The target is a WGR domain-containing protein from Sirenicapillariaceae.

Target sequence: MNATITTIRKVTLNFFDPSCNSNKVWIGTVTSDGKFIAEWGRVLEGSHRQSKTKQFPSISQAENELDKKIAEKLGLWLSIHRNR

Starting nanobody, numbered sequentially along the chain: EVQLVESGGGLVQAGGSLRLFCAASGFTFSDYFVAWLRQAPGKRREWVALILENGSPFYADSVKDRFTISRDNAKNTVSLQMNSLKPEDTAIYFCARGNLSSIALWGQGTQVTVSS

The two are predicted to dock like this:
Amino acid sequence: MNATITTIRKVTLNFFDPSCNSNKVWIGTVTSDGKFIAEWGRVLEGSHRQSKTKQFPSISQAENELDKKIAEKLGLWLSIHRNR
Amino acid sequence: EVQLVESGGGLVQAGGSLRLFCAASGFTFSDYFVAWLRQAPGKRREWVALILENGSPFYADSVKDRFTISRDNAKNTVSLQMNSLKPEDTAIYFCARGNLSSIALWGQGTQVTVSS
């Protein structure tokens, strides 16, 4: 039996704002055991990223949480950054 | 020639409804998420609703259960149905599109005014 946990879906969001020297990343991952893993921090920081994990009863529910977080991050980013 | 054009704004009394439209030209919405944002005088711009490329809709807490974002592929438009409008919904409403790798494209905005 395969006991290896695999990545089902991984999305990387880069939030770059040269006007305030901001270069941040958010990474959402869904794994085959139904986990949603969020990781975030500044791109140039080499030693530390924050992480949070949530367990779901199914891969489908974890993917729904991933989509929700993606939408929230994109909406917030757009609220801060209107280019010209 | 790629652009977004908002329409459907206007003056409405509190408790009323409006439907906003965002029309795309020069591209199709199918490869992009689309968001509605709003900006009231003296306030920061805030996102209101977002629909992902796969059609999944999401809402800010302040408009959840009152606003509905939807997509019409036949007309290449995205719409925002706004019900139970309140004076605090008064703002210029913008649509924007993007994908995870590109800079967002914005429309010019449409005014919504809700009188008490």

Every structure here, and every verdict on whether a change helps, harms or preserves binding, is computed rather than measured.

Trial 1 changes A96->W and S101->N in the binder's CDR3. Given this pair, the model expects binding about level with the starting design. Neither original residue holds a steady contact, whereas W96 rests on target L78 and N101 grazes target N14. The pose also shifts: binder F33 trades target L78 for L13 and I70, and binder W47 loses its backbone hydrogen bond to target S79. Gains and losses may cancel, and the starting design remains the reference.

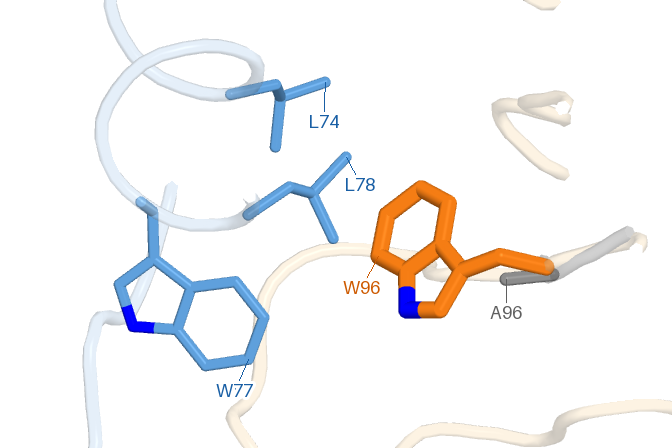
A96->W near target L74, W77 and L78, with the old binder laid onto the new pose, the old side chain gray, the new one orange and target residues blue. These views use one predicted model apiece and draw its polar contacts as dashes; the text follows the consensus of the predictions, so the two can differ.

Trial 2 makes I103->S in CDR3. Think of it as a predicted downgrade to binding. The isoleucine only brushes target N83, and the serine variant cannot be placed with confidence. So slight a contact does not explain the loss, though the branched hydrophobic side chain may help shape the binder's own loop.

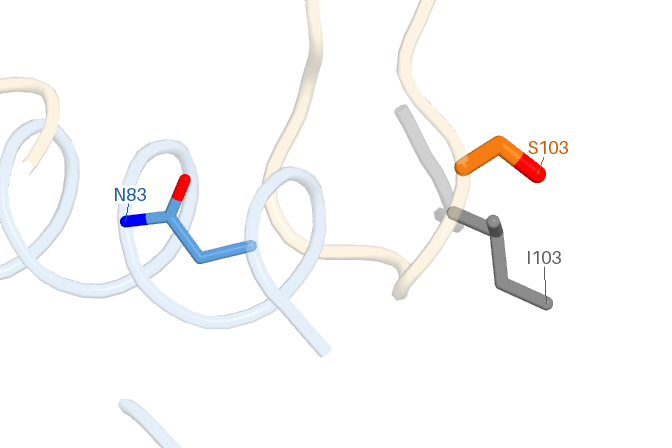
I103->S beside target N83.

Trial 3 pairs L52->H in CDR2 with I103->Y. With these changes, predicted affinity falls. Binder L52 lies against D67 on the target's helix, while I103 sits at the edge of the site. Both aliphatic side chains become more polar rings, but with no reliable pose, neither can be singled out.

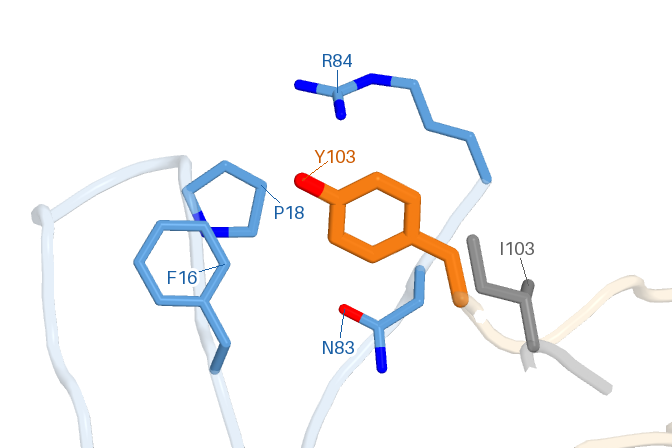
I103->Y with target F16, P18, N83 and R84.

Trial 4 combines L50->R and N54->I in CDR2 with L100->M in CDR3. In the computational screen, the set is predicted to weaken binding greatly. In the reference, L50 covers target A71 and L74, N54 hydrogen-bonds to target D67, and L100 meets target L13. The variant's placement is uncertain. A charge on a nonpolar patch and the removal of a hydrogen-bonding group are both plausible costs.

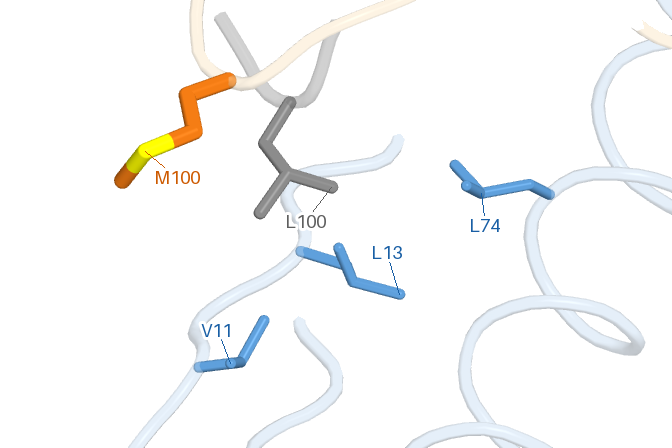
L100->M near target V11, L13 and L74, with the variant laid onto the earlier pose.

Trial 5 makes F33->M in CDR1, S56->G in CDR2 and I103->M. The predicted annotation is affinity-reducing. The F33 ring spans target L74 and L78, whereas S56 and I103 only skim target D67 and N83. A flexible methionine may cover the two leucines less well, but no dependable complex emerges to separate the three effects.

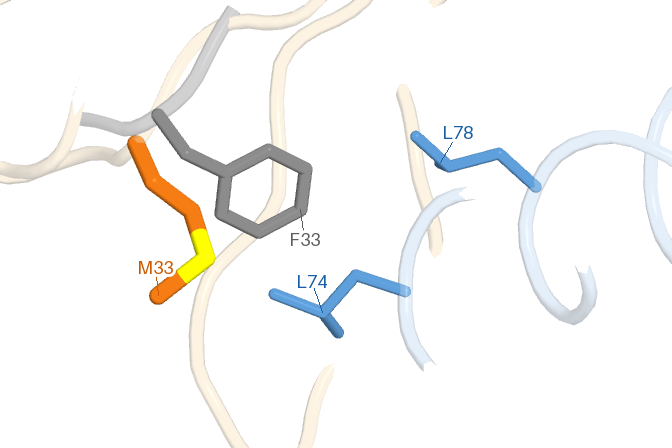
F33->M beside target L74 and L78.

Trial 6 makes S101->N and S102->M in CDR3. If both are made, binding is expected to improve. Neither serine has a lasting contact. N101 again just reaches target N14, while M102 settles against target L13, F15, L74 and W77, where a strand meets the helix. A long, pliable, nonpolar side chain suits such a hydrophobic cluster, although the methionine is not tested alone. Both changes enter the reference.

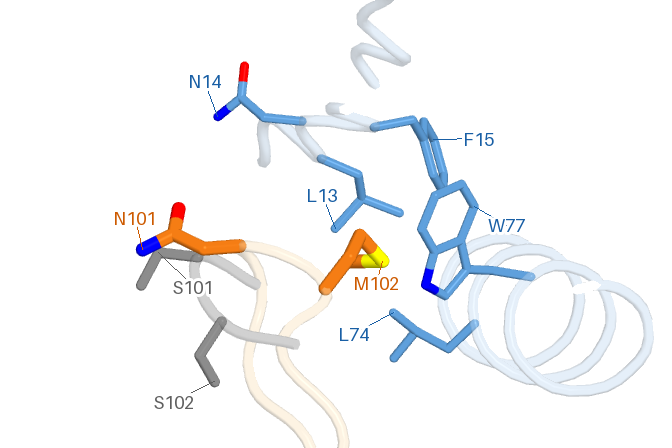
S102->M and S101->N among target L13, N14, F15, L74 and W77, with the old binder laid onto the new pose.

Trial 7 introduces L52->R and F58->L in CDR2 and L105->F in CDR3. Given these three, the model expects greatly diminished binding. In the reference, L52 touches target D67, F58 lies across target D67, K68 and A71, and L105 has no steady partner. Arginine near an aspartate might seem attractive, but the variant yields no trustworthy pose to support a salt bridge or identify the harmful change.

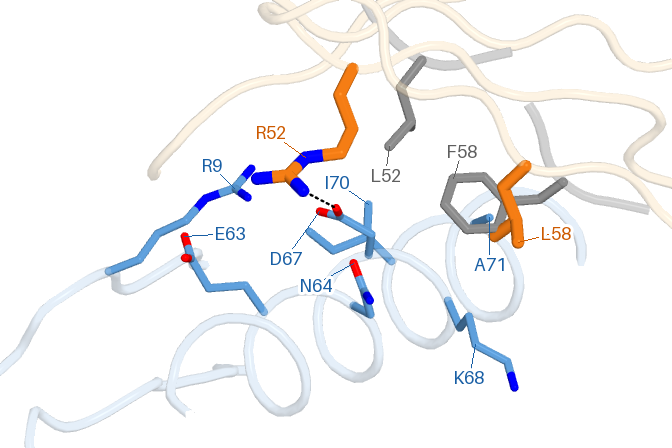
F58->L and L52->R near target D67, K68, I70 and A71.

Trial 8 makes F58->Y, N101->L and M102->N. Think of this set as a downgrade to predicted binding. It adds a hydroxyl to the ring over the target helix, removes the amide beside target N14, and puts an amide where methionine meets target L13, F15, L74 and W77. That last exchange looks chemically unfavorable, though an unresolved pose leaves the cause open.

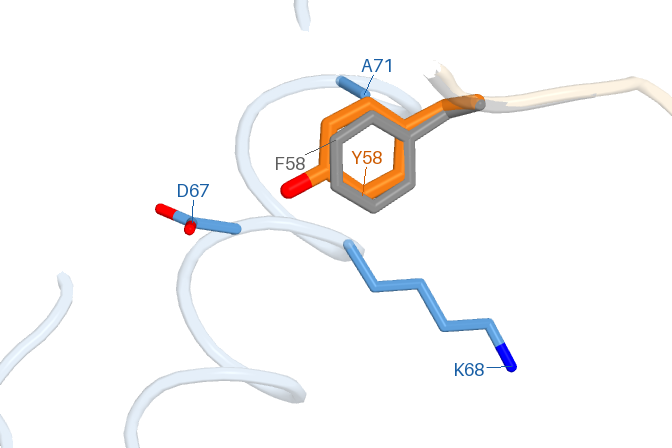
F58->Y by target D67, K68 and A71, with the variant laid onto the earlier pose.

Trial 9 changes M102->D and A104->H in CDR3. With this pair, computed affinity falls sharply. The reference has M102 in the target's hydrophobic cluster and A104 lightly touching target L78 and N83. The variant finds no convincing position. Burying a carboxylate among nonpolar side chains would be costly, and the histidine may contribute too.

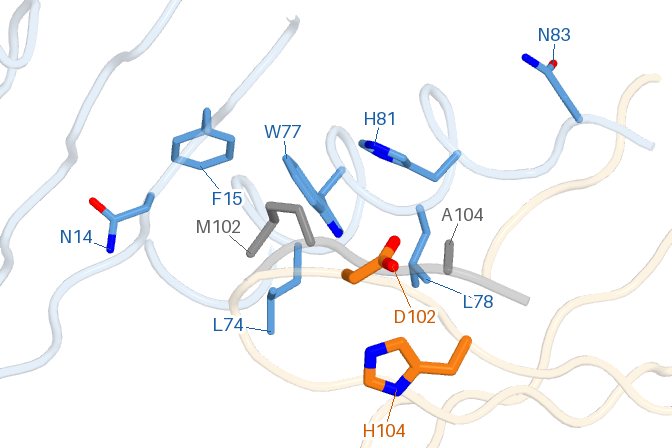
M102->D and A104->H near target F15, L74, W77, L78, H81 and N83.

Trial 10 combines L50->A and M102->W. The screen predicts much weaker binding and offers no firm pose. Alanine would withdraw most of the side chain covering target A71 and L74, while a rigid indole may not fit where methionine bends between target L13, F15, L74 and W77. Both replacements are nonpolar, which suggests that size and shape matter at one or both sites.

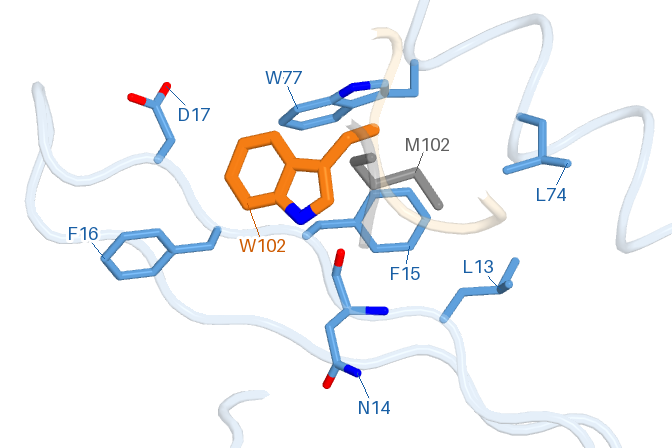
M102->W near target L13, F15, L74 and W77, with the variant laid onto the earlier pose.

Trial 11 makes F33->R, F58->W and A104->V. The computed annotation is strongly affinity-reducing. The changes put a charge where F33 meets target L74 and L78, enlarge the ring over target D67, K68 and A71, and add bulk near target L78. The arginine is an obvious chemical mismatch, but the modelled complex is too uncertain to assign it the blame.

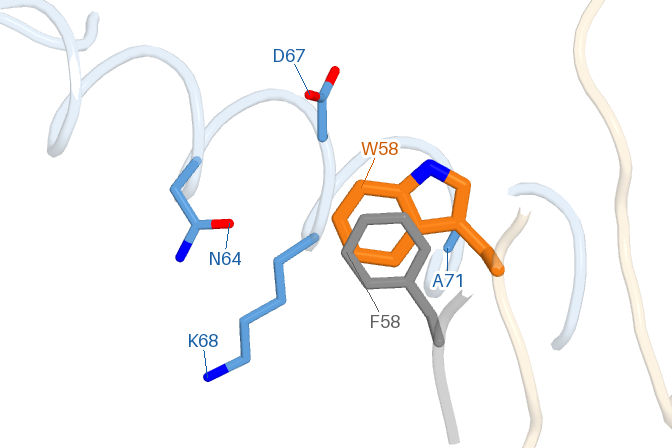
F58->W with target N64, D67, K68 and A71.

Trial 12 makes F33->W, L50->S and L105->M. If these are made, predicted binding is severely compromised, with no secure placement. Binder F33 and L50 both press on target L74 in the reference, while L105 makes no regular contact. Enlarging one of those neighbors and making the other small and polar could spoil their joint fit against the helix.

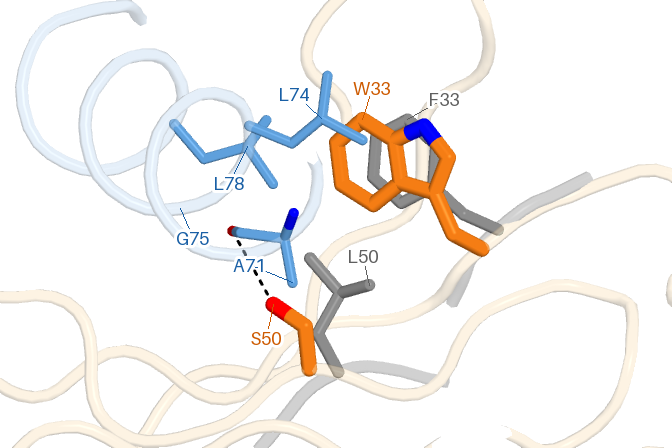
F33->W and L50->S facing target A71, L74, G75 and L78.

Trial 13 changes F33->V and A35->L in CDR1, along with L105->F. Given this combination, the model expects diminished binding. Valine has less reach than the ring spanning target L74 and L78, and leucine adds volume where A35 just meets target L78. No credible pose shows one compensating for the other, and the part played by F105 is unknown.

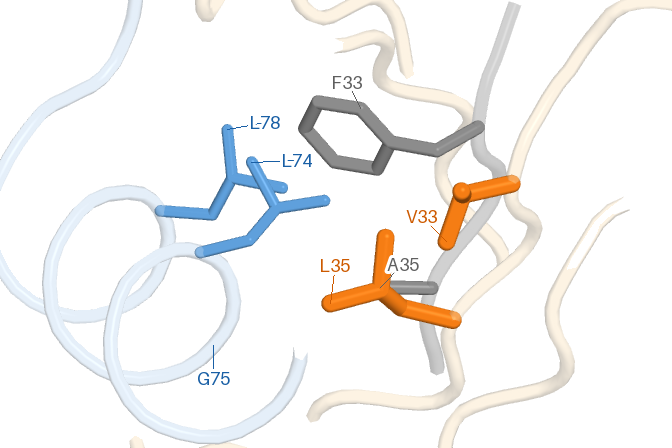
F33->V and A35->L opposite target L74, G75 and L78.

Trial 14 makes the single change L50->Y. Think of it as a large predicted downgrade. Leucine fits against target A71 and L74, whereas the tyrosine variant has no well-defined binding mode. The likely reading is that this spot needs a medium-sized aliphatic side chain, which also agrees with the losses in the combinations containing arginine, alanine or serine here.

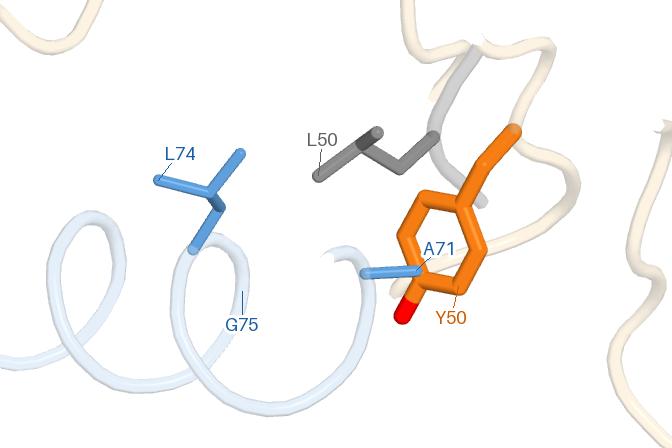
L50->Y beside target A71, L74 and G75.

Trial 15 makes L52->P. With proline here, modelled affinity drops steeply and the pose becomes unreliable. Proline lacks the reach of the leucine that leans on target D67, and it restricts the CDR2 backbone. Histidine and arginine also appear here in weaker combinations, so leucine's particular shape may help seat this loop.

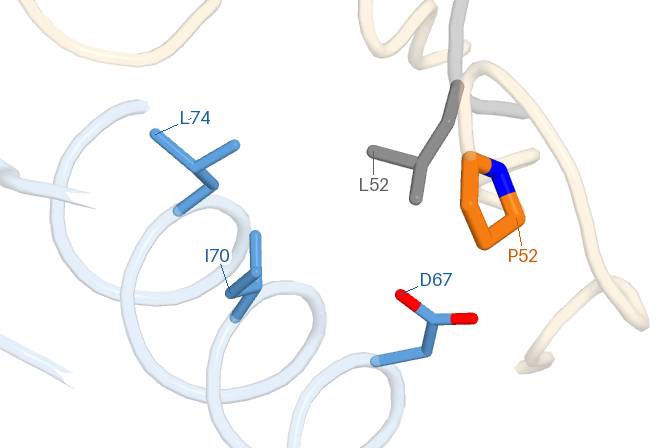
L52->P near target D67, I70 and L74.

Trial 16 makes A104->L. In the screen, it is predicted to strengthen binding. Alanine merely grazes target L78 and N83, but leucine packs properly against L78, plausibly filling spare room. Elsewhere, binder L100 gains a backbone-to-backbone hydrogen bond with target N14, and N101 also hydrogen-bonds to that residue, while framework L37 and W47 lose contact with target S79 and L76, respectively. The earlier histidine and valine at 104 came with other changes, so they say little about this site. L104 joins the reference.

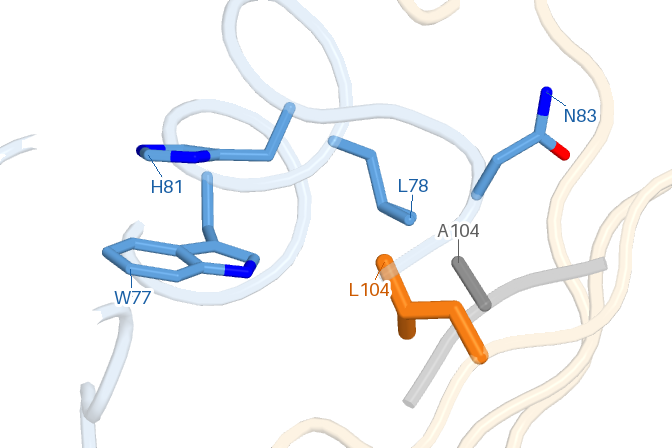
A104->L among target W77, L78, H81 and N83.

Trial 17 combines F58->V, A96->W and L100->Y. The predicted annotation is affinity-enhancing. V58 keeps target K68 and A71 but gives up D67. W96 turns a faint touch on target L78 into packing against L78 and H81. Y100 retains target L13 and the backbone bond to N14, and its larger ring also reaches V11, I70 and L74, bridging strand and helix. The hydrogen bond from binder N54 to target D67 disappears, while binder S56 now packs on and hydrogen-bonds to that aspartate. Broader nonpolar coverage may explain the gain, but no change is isolated. All three pass into the reference.

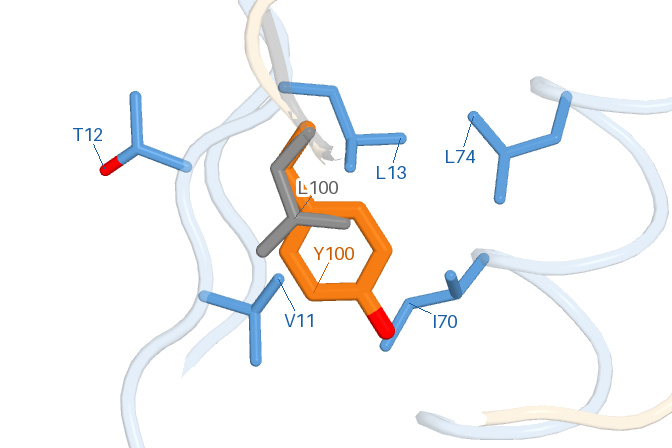
L100->Y with target V11, T12, L13, I70 and L74.

Trial 18 makes F29->L in CDR1 and S56->A in CDR2. If both are made, binding is expected to suffer badly. F29 has no steady target contact, while S56 supplies a hydroxyl to target D67 that alanine lacks. The variant cannot be positioned reliably, so the loss could arise at the interface or within the binder.

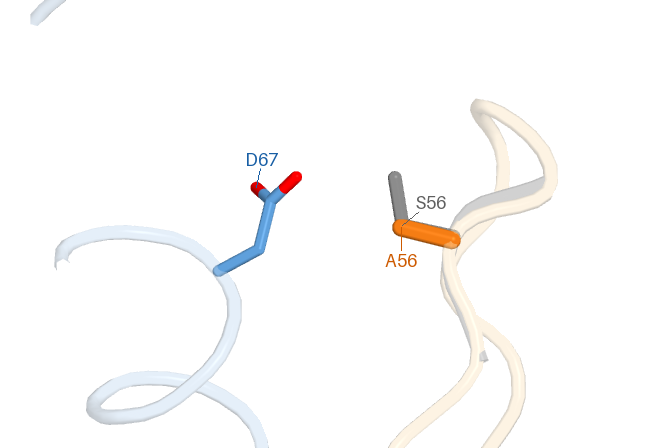
S56->A beside target D67, with the variant laid onto the earlier pose.

Trial 19 makes S56->A alone. Given this change, the model expects essentially unaltered binding. Alanine loses the hydrogen bond but still rests against target D67, so that bond appears dispensable. The previous loss therefore points to F29->L, alone or in combination, perhaps because the phenylalanine supports CDR1 from within. The reference keeps S56.

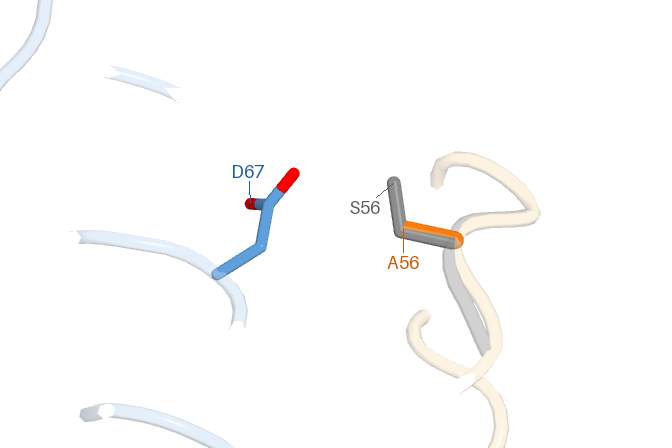
S56->A next to target D67.

The best design is the reference from trial 17, carrying F58->V, A96->W, L100->Y, S101->N, S102->M and A104->L. Its predicted binding is far better than that of the start, and its modelled interface is moderately confident.

Final sequence: EVQLVESGGGLVQAGGSLRLFCAASGFTFSDYFVAWLRQAPGKRREWVALILENGSPVYADSVKDRFTISRDNAKNTVSLQMNSLKPEDTAIYFCWRGNYNMILLWGQGTQVTVSS

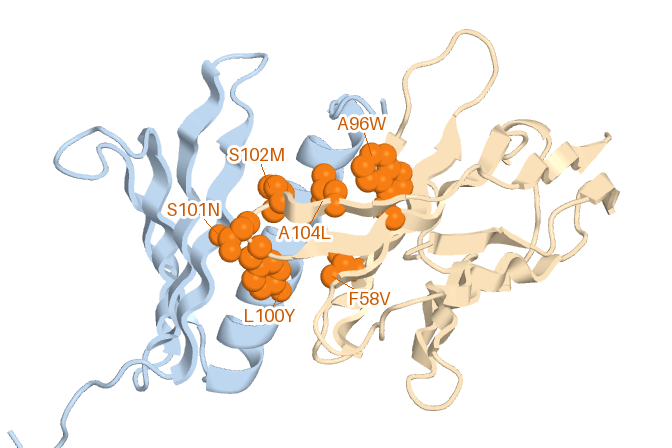
The whole final complex, with the target pale blue, the binder pale orange and side chains that differ from the start as orange spheres.

The predictions favor a binder that covers the target's helical face around A71, L74 and L78 with well-fitted nonpolar side chains and extends onto the strand at V11 to F15. On the binder, that means keeping F33 over the two leucines, L50 at A71 and L74, and L52 at D67 and I70. In CDR3, they favor leucine at 104 against L78 and H81. They also favor, with support only from combined changes, a flexible methionine at 102 against F15, L74 and W77 and large aromatics at 96 and 100, while valine suffices at 58.

Polar contacts border this patch in the model: binder Y100 and N101 hydrogen-bond to target N14, framework R45 to the backbone of target L78 and H81, and framework W47 makes a backbone bond with target S79. The binder's S56 hydroxyl appears optional. The predictions argue against tyrosine at 50, proline at 52 and serine at 103, and less directly against charges or large size changes at 33, 50 and 102. They also favor leaving binder F29 and I103 in place, even though these hardly touch the target.